Researcher: The target is MqsR, a bacterial toxin that cleaves mRNA. Its sequence is: MEKNKPHCPLQRVKELISEGRFNMTKTATASAAALDFTEEAVMQELLALNRGEFYKSMTTYNNHKVWQDVYRHASAVGMLYVKLTVIEDVLLVSFKELKNDLS

The starting binder is a nanobody, numbered sequentially and not by an antibody scheme: EVQLVESGGGLVQAGGSLRLSCAASGSIDRFALMRWYRQAPGKQRELVASILSNGRIRYVDSVKGRFTISRDNAENTLYLQMNSLKPEDTAVYYCWDIDDADLGNEYWGQGTQVTVSS

Backbone model:
Amino acid sequence: MEKNKPHCPLQRVKELISEGRFNMTKTATASAAALDFTEEAVMQELLALNRGEFYKSMTTYNNHKVWQDVYRHASAVGMLYVKLTVIEDVLLVSFKELKNDLS
Amino acid sequence: EVQLVESGGGLVQAGGSLRLSCAASGSIDRFALMRWYRQAPGKQRELVASILSNGRIRYVDSVKGRFTISRDNAENTLYLQMNSLKPEDTAVYYCWDIDDADLGNEYWGQGTQVTVSS
Repeated sequence: MEKNKPHCPLQRVKELISEGRFNMTKTATASAAALDFTEEAVMQELLALNRGEFYKSMTTYNNHKVWQDVYRHASAVGMLYVKLTVIEDVLLVSFKELKNDLS
Repeated sequence: EVQLVESGGGLVQAGGSLRLSCAASGSIDRFALMRWYRQAPGKQRELVASILSNGRIRYVDSVKGRFTISRDNAENTLYLQMNSLKPEDTAVYYCWDIDDADLGNEYWGQGTQVTVSS
């Protein structure tokens, strides 16, 4: 499922990150490392997100309960596909180069 | 499909200990996050403890210092060691896991009853 509004407001996401309530999936960690981002550098990119970079909120085909907010983020290394959710803490699900086939 | 089966619950005196297990039917390396929840009669299900794939652990304040979450990737099992049990810990305990890849699925066990008598 998809929707055109963030499931978790960006201000809340940034508040949680600033409080140290931030985690990354193994997949997101590996992808960020491949782009030479440390966890701290990733946190700084998320704190730099703006509302205009929001793309969509989505669930997966098999999991309709967890909404994930997608941002198309301009960074110094290029456009990034950033997908995150809030499951008590912020959980970064995707952090990778934006490619044509990432919808 | 992954199936989760909790075990190790039972009746125990206050101050006692129990060790809960959550056996997965497949590799737990696939999960981003694994948790124990509990639900007392007439109450909402509440988080007890979490462990991320990177090993980071969180506890709710009411169980800190008494409960320990851990996992064994070789046995595909999540554990909750519960020490210094109180009557307030009486609940059905559930394990919960969510896939690392795109948070594709979440899985619940059927629960195991823990009863702490005074």

Where is the site?

Modeller: It covers the target's strand and helix around Asn23 to Thr29, the loop around Thr60 to Asn63, and the stretch from Ile87 to Val93. All structures and binding changes here are computed, not measured. Each variant is compared with the incumbent, the best design so far.

Researcher: In the binder's CDR3, is Asp100 to Trp, Leu103 to Ser and Asn105 to Leu a downgrade?

Modeller: Yes, a large predicted downgrade, with no reliable pose. Asp100 hydrogen-bonds to the target's Lys26 and Thr27, and Leu103 rests against its Gln68, Leu91 and Val93, while Asn105 contributes little contact. Losing both a polar anchor and hydrophobic bulk may explain it.

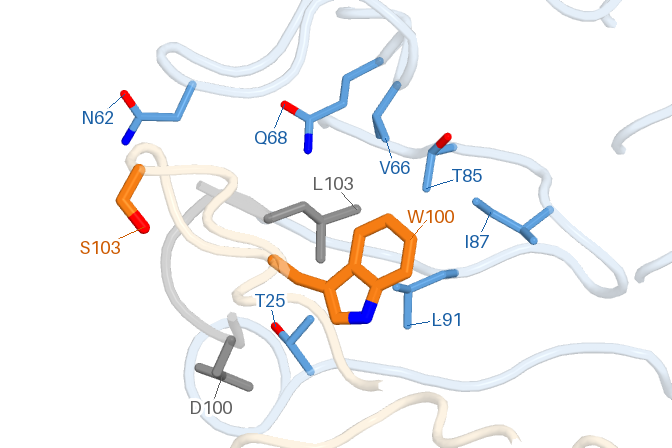
Asp100 to Trp and Leu103 to Ser near the target's Thr25, Gln68 and Leu91, with old side chains gray, new ones orange and target residues blue. Here and below, any dashes link polar atoms that lie close in one sampled model; the description keeps to bonds found in a majority of the models.

Researcher: In CDR2, is Leu52 to Asp, Ser53 to Ile and Arg56 to Gly harmful or helpful?

Modeller: Helpful, the prediction says, so this becomes the incumbent. Asp52 keeps leucine's packing on the target's Asn23 and adds a hydrogen bond to it. Ile53 lies against the target's Lys26, which serine only grazed. Gly56 gives up arginine's bonds to the target's Phe22 and Asn23, while binder Asn54 gains one to the target's Thr29. Better polar pairing and packing may outweigh the loss, though no mutation is isolated.

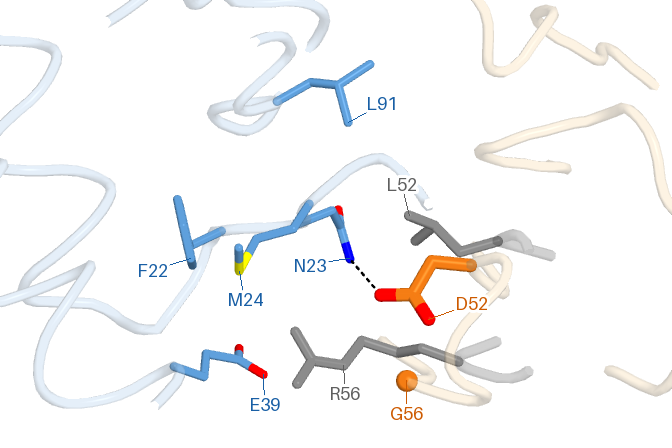
Leu52 to Asp and Arg56 to Gly near the target's Phe22, Asn23 and Met24.

Researcher: Are Arg35 to His, Asp52 to Gln and Trp96 to Tyr tolerated together without loss of affinity?

Modeller: No, predicted affinity falls sharply and the pose is uncertain. Arg35, in CDR1, bonds to the backbone of the target's Ile87, Trp96 packs on that residue, and Asp52 holds the target's Asn23. Histidine may be too short to replace arginine, and tyrosine offers less surface than tryptophan.

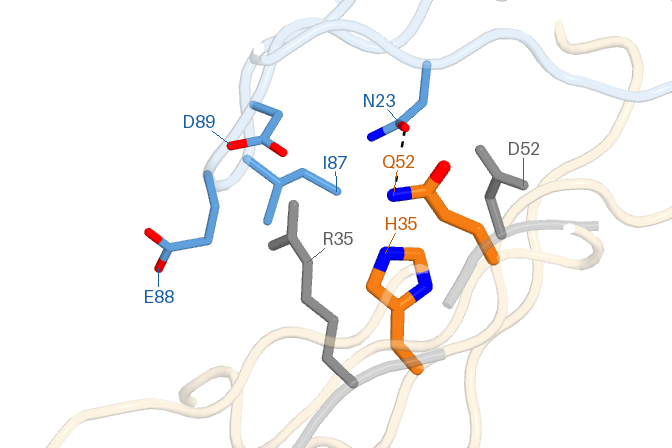
Asp52 to Gln and Arg35 to His with the target's Asn23, Ile87 and Glu88.

Researcher: What's the binding outcome of Asp102 to Leu and Glu106 to Lys in CDR3?

Modeller: A large predicted reduction, without a trustworthy pose. Asp102 hydrogen-bonds to the target's Ser94 and, through its backbone, Gln68; Glu106 bonds to the target's Asn63. Neither new side chain can accept a hydrogen bond, which may matter.

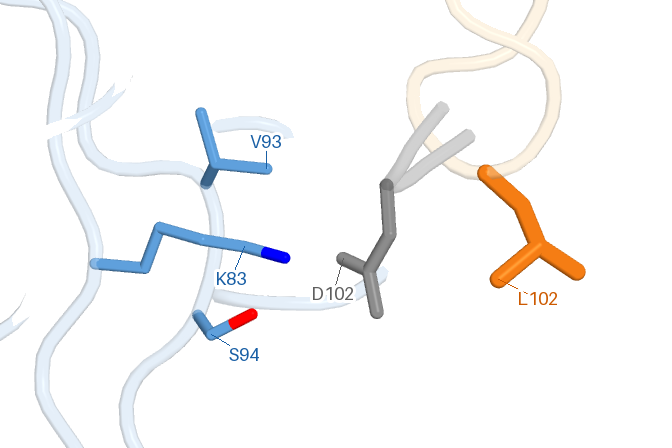
Asp102 to Leu, laid onto the earlier pose, near the target's Lys83, Val93 and Ser94.

Researcher: Any binding penalty from Asn54 to Asp and Asp100 to His?

Modeller: Yes, a heavy predicted penalty, and no settled pose. Aspartate lacks the donor group Asn54 may use with the target's Thr29. Histidine probably cannot reproduce Asp100's bonds to the backbone of the target's Lys26 and Thr27.

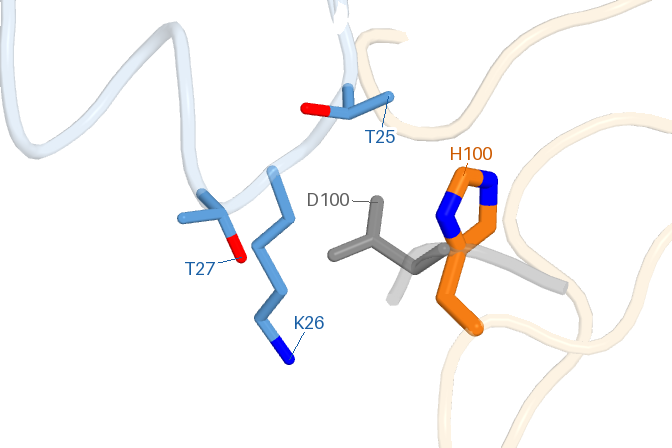
Asp100 to His, laid onto the earlier pose, beside the target's Thr25, Lys26 and Thr27.

Researcher: Judge Trp96 to Tyr, Asp102 to Thr and Glu106 to Leu: does binding drop?

Modeller: Yes, predicted binding drops steeply, leaving the placement unclear. The mutations put at risk packing on the target's Ile87 and hydrogen bonds to its Ser94 and Asn63. Each position has changed before, but never alone, so blame stays shared.

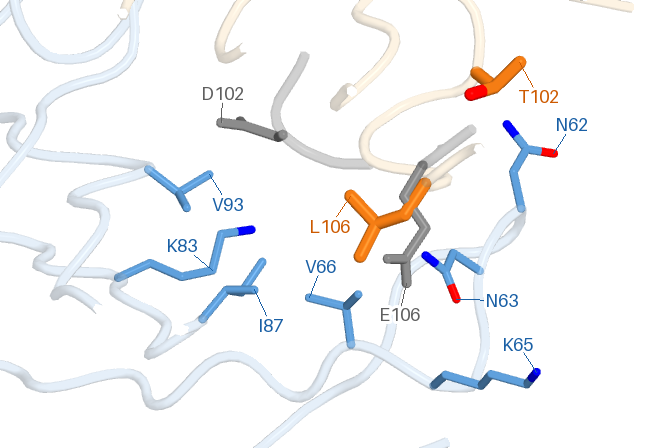
Glu106 to Leu and Asp102 to Thr, laid onto the earlier pose, near the target's Asn62, Asn63 and Lys83.

Researcher: Should Asp52 to Ile, Asn54 to Asp and Asp102 to Gln be considered a downgrade?

Modeller: Yes, a severe one in the prediction, with no dependable pose. Isoleucine's side chain cannot bond to the target's Asn23, and the partners of its Thr29 and Ser94 change too. Leu52 allows a pose in the starting design, so hydrophobicity there is unlikely to be the whole reason.

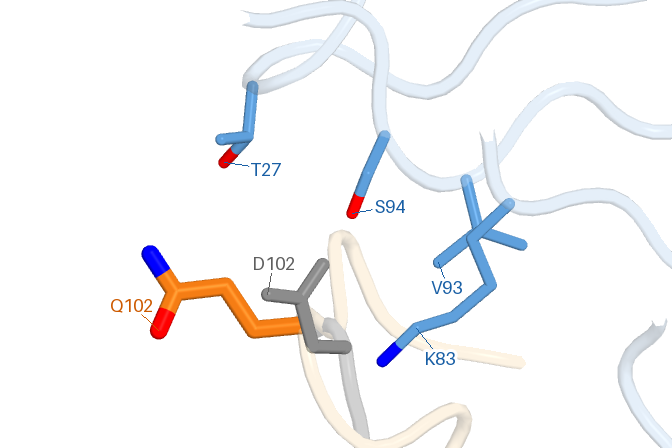
Asp102 to Gln near the target's Lys83, Val93 and Ser94.

Researcher: Is Asp100 to Glu with Leu103 to Ile harmful or helpful?

Modeller: Helpful, as modelled, and both carry forward in the new incumbent. Glu100 keeps aspartate's packing on the target's Thr25 and Lys26 and its bonds to Lys26 and Thr27. Ile103 packs on the target's Thr60 and Leu91, whereas leucine had come to rest on Tyr61. Binder Asp102 now bonds to the target's Asn62, and binder Glu106 releases the target's Asn63. The longer acid and reshaped hydrophobe may together seat CDR3 better.

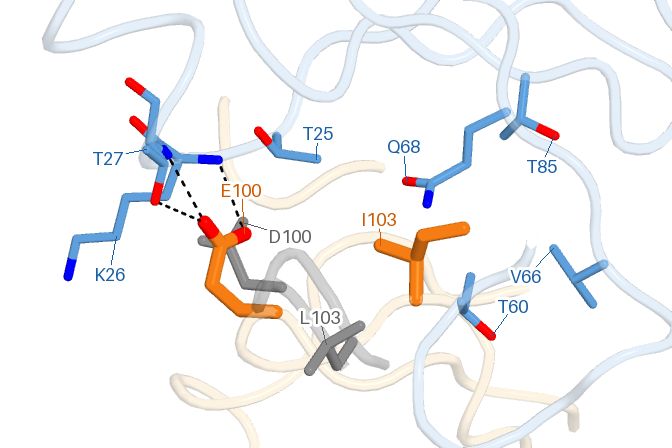
Leu103 to Ile and Asp100 to Glu, with the old binder laid onto the new pose, near the target's Lys26, Thr27 and Thr60.

Researcher: Are Ile53 to Leu, Glu100 to Thr and Asp102 to Val tolerated?

Modeller: No, much predicted affinity is lost, along with any clear pose. Leucine might preserve packing on the target's Lys26, but threonine probably falls short of that residue's backbone, and valine has no polar group for the target's Asn62.

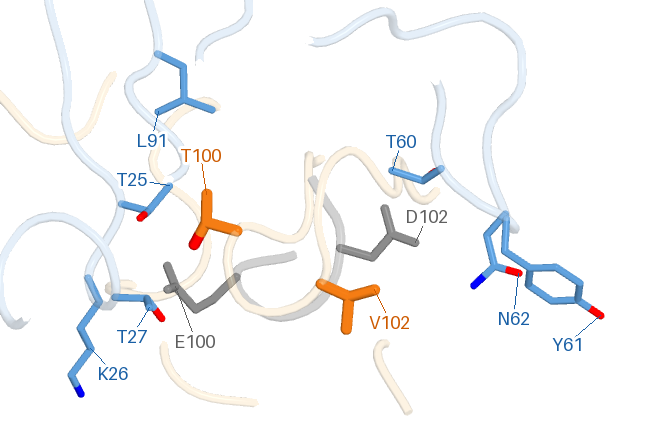
Glu100 to Thr and Asp102 to Val near the target's Lys26, Thr27 and Asn62.

Researcher: What's the outcome of Asp52 to His and Ile53 to Lys?

Modeller: A steep reduction in predicted binding, with the pose unresolved. Histidine may fit the target's Asn23 less well than aspartate, and lysine could bring a repelling charge to where Ile53 meets the target's Lys26.

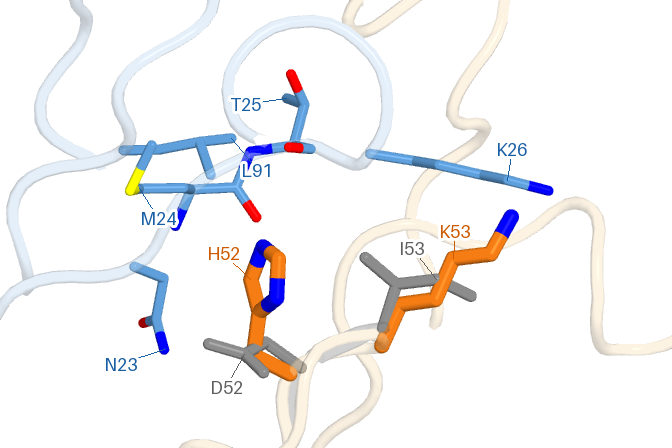
Asp52 to His and Ile53 to Lys, laid onto the earlier pose, near the target's Asn23 and Lys26.

Researcher: Any penalty from Leu33 to Asp, Asp52 to His and Asn105 to His?

Modeller: Yes, a large computed penalty, and no convincing pose. Leu33, in CDR1, and Asp52 both lean on the target's Asn23, while Asn105 touches its Asn62. Changing both of those Asn23 partners may undo that patch.

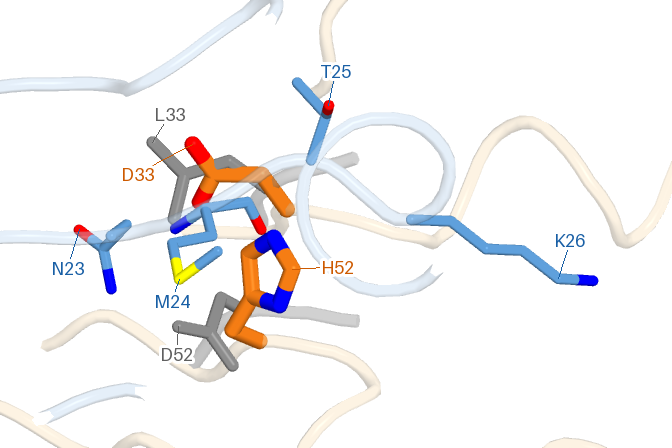
Asp52 to His and Leu33 to Asp, laid onto the earlier pose, near the target's Asn23 and Met24.

Researcher: Judge Asp102 to Gly with Asn105 to Asp: does binding drop?

Modeller: Yes, it is predicted to drop a long way, though a pose remains. Gly102 loses the bonds to the target's Asn62, and Asp105 only skims it. Binder Ile103 shifts from the target's Thr60 toward Val93. The hold on that target loop seems to matter.

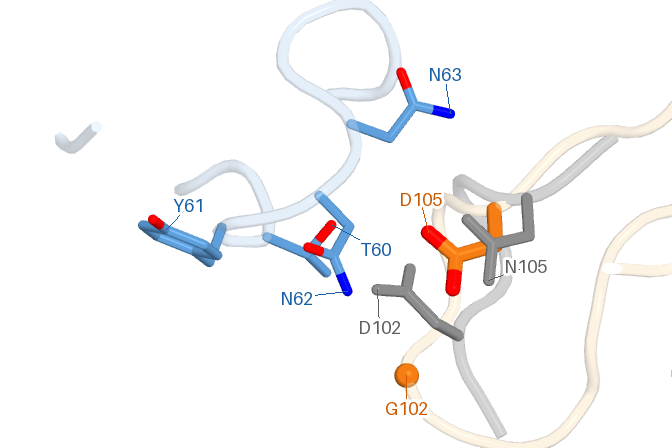
Asp102 to Gly and Asn105 to Asp beside the target's Thr60, Asn62 and Asn63.

Researcher: Is Asp52 to Lys, Asp102 to Glu and Gly104 to Asp a downgrade?

Modeller: Yes, a major predicted downgrade, with no firm pose. Lysine reverses the charge facing the target's Asn23, and glutamate may overreach its Asn62. Gly104 bonds through its backbone to the target's Asn63, where a side chain could crowd the approach.

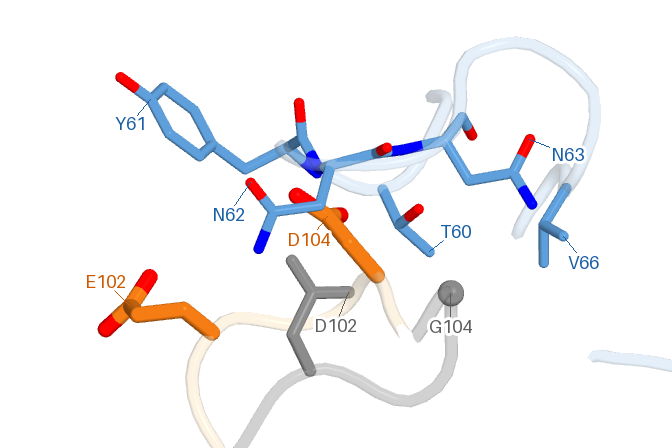
Gly104 to Asp and Asp102 to Glu, laid onto the earlier pose, near the target's Asn62 and Asn63.

Researcher: Is Asp52 to Leu, Glu100 to Asp and Ile103 to Phe harmful or helpful?

Modeller: Very harmful in the prediction, and the pose is doubtful. Leu52 forfeits the bond to the target's Asn23, but it and Asp100 both occur in the starting design, which has a pose. That casts suspicion, without proof, on phenylalanine's bulk near the target's Thr60 and Leu91.

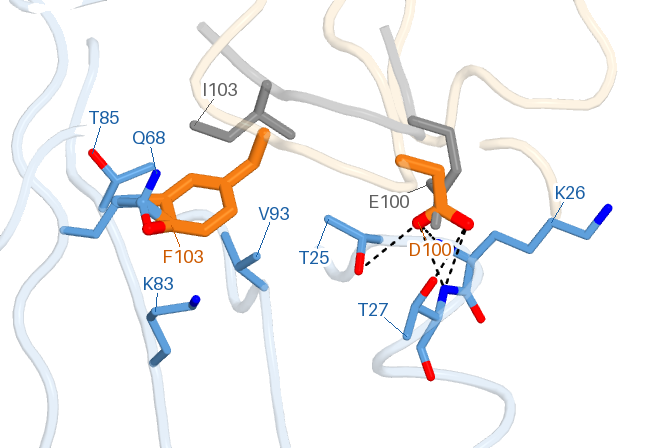
Ile103 to Phe and Glu100 to Asp near the target's Lys26, Thr27 and Gln68.

Researcher: Are Leu33 to Pro, Asn54 to Arg and Gly56 to Met tolerated?

Modeller: No, predicted affinity is far lower. Pro33 still meets the target's Asn23, Arg54 forms a salt bridge with its Glu39, and Met56 packs there too. However, Asn54's bonds to the target's Met24 and Thr29 vanish, as does binder Trp96's packing on the target's Ile87. The new contacts apparently don't compensate.

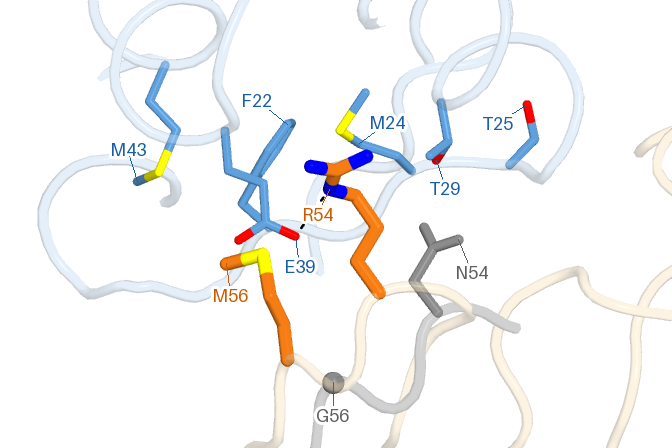
Asn54 to Arg and Gly56 to Met near the target's Met24, Thr29 and Glu39.

Researcher: What's the outcome of Arg35 to Asp and Gly104 to Asp?

Modeller: A large reduction in computed binding, with no credible pose. Aspartate cannot donate arginine's bond to the backbone of the target's Ile87, and its Glu88 may repel the acid. Asp104 may again crowd the target's Asn63.

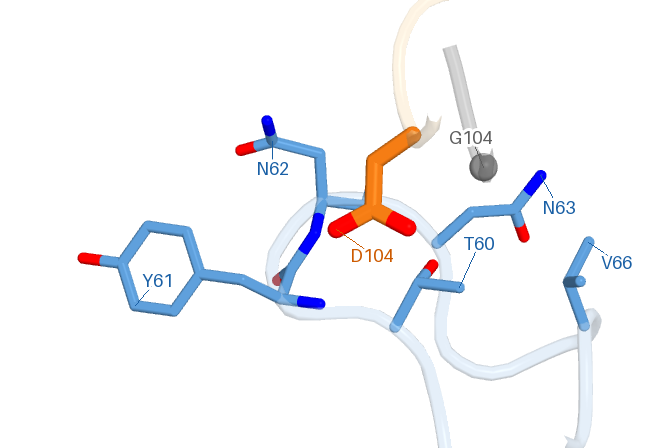
Gly104 to Asp, laid onto the earlier pose, near the target's Asn62, Asn63 and Val66.

Researcher: Which design comes out best overall?

Modeller: The one carrying Asp52, Ile53, Gly56, Glu100 and Ile103. It is predicted to bind far better than the start, with a confidently modelled interface: EVQLVESGGGLVQAGGSLRLSCAASGSIDRFALMRWYRQAPGKQRELVASIDINGGIRYVDSVKGRFTISRDNAENTLYLQMNSLKPEDTAVYYCWDIDEADIGNEYWGQGTQVTVSS

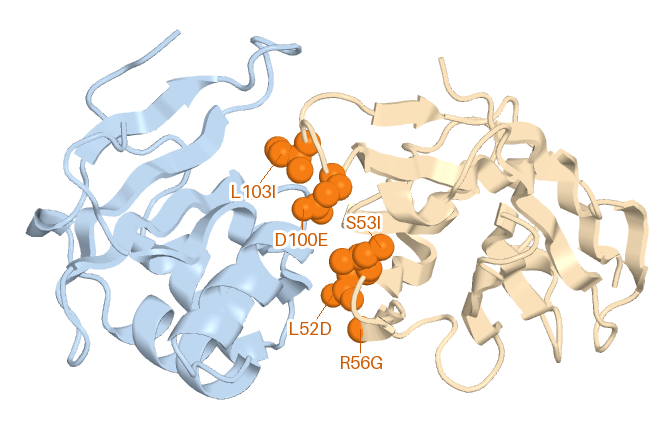
The final complex, target pale blue and binder pale orange, with side chains that differ from the start as orange spheres.

Researcher: What does this target want from a binder?

Modeller: The predictions favor an acid at binder position 100 for the target's Lys26 and Thr27 backbone, and compact polar residues, Asp52, Asn54 and Asp102, for the target's Asn23, Thr29 and Asn62. They favor branched hydrophobes at binder positions 53 and 103, against the target's Lys26 and its Thr60 and Leu91. Binder Arg35 and Trp96 hold the target's Ile87, and binder Arg58 pairs with its Asp89.

They disfavor removing those hydrogen-bonding groups, placing rings at binder positions 100 or 103, putting lysine at 52 or 53, or replacing Gly104 with aspartate. Every variant combines mutations, so these preferences remain inferences.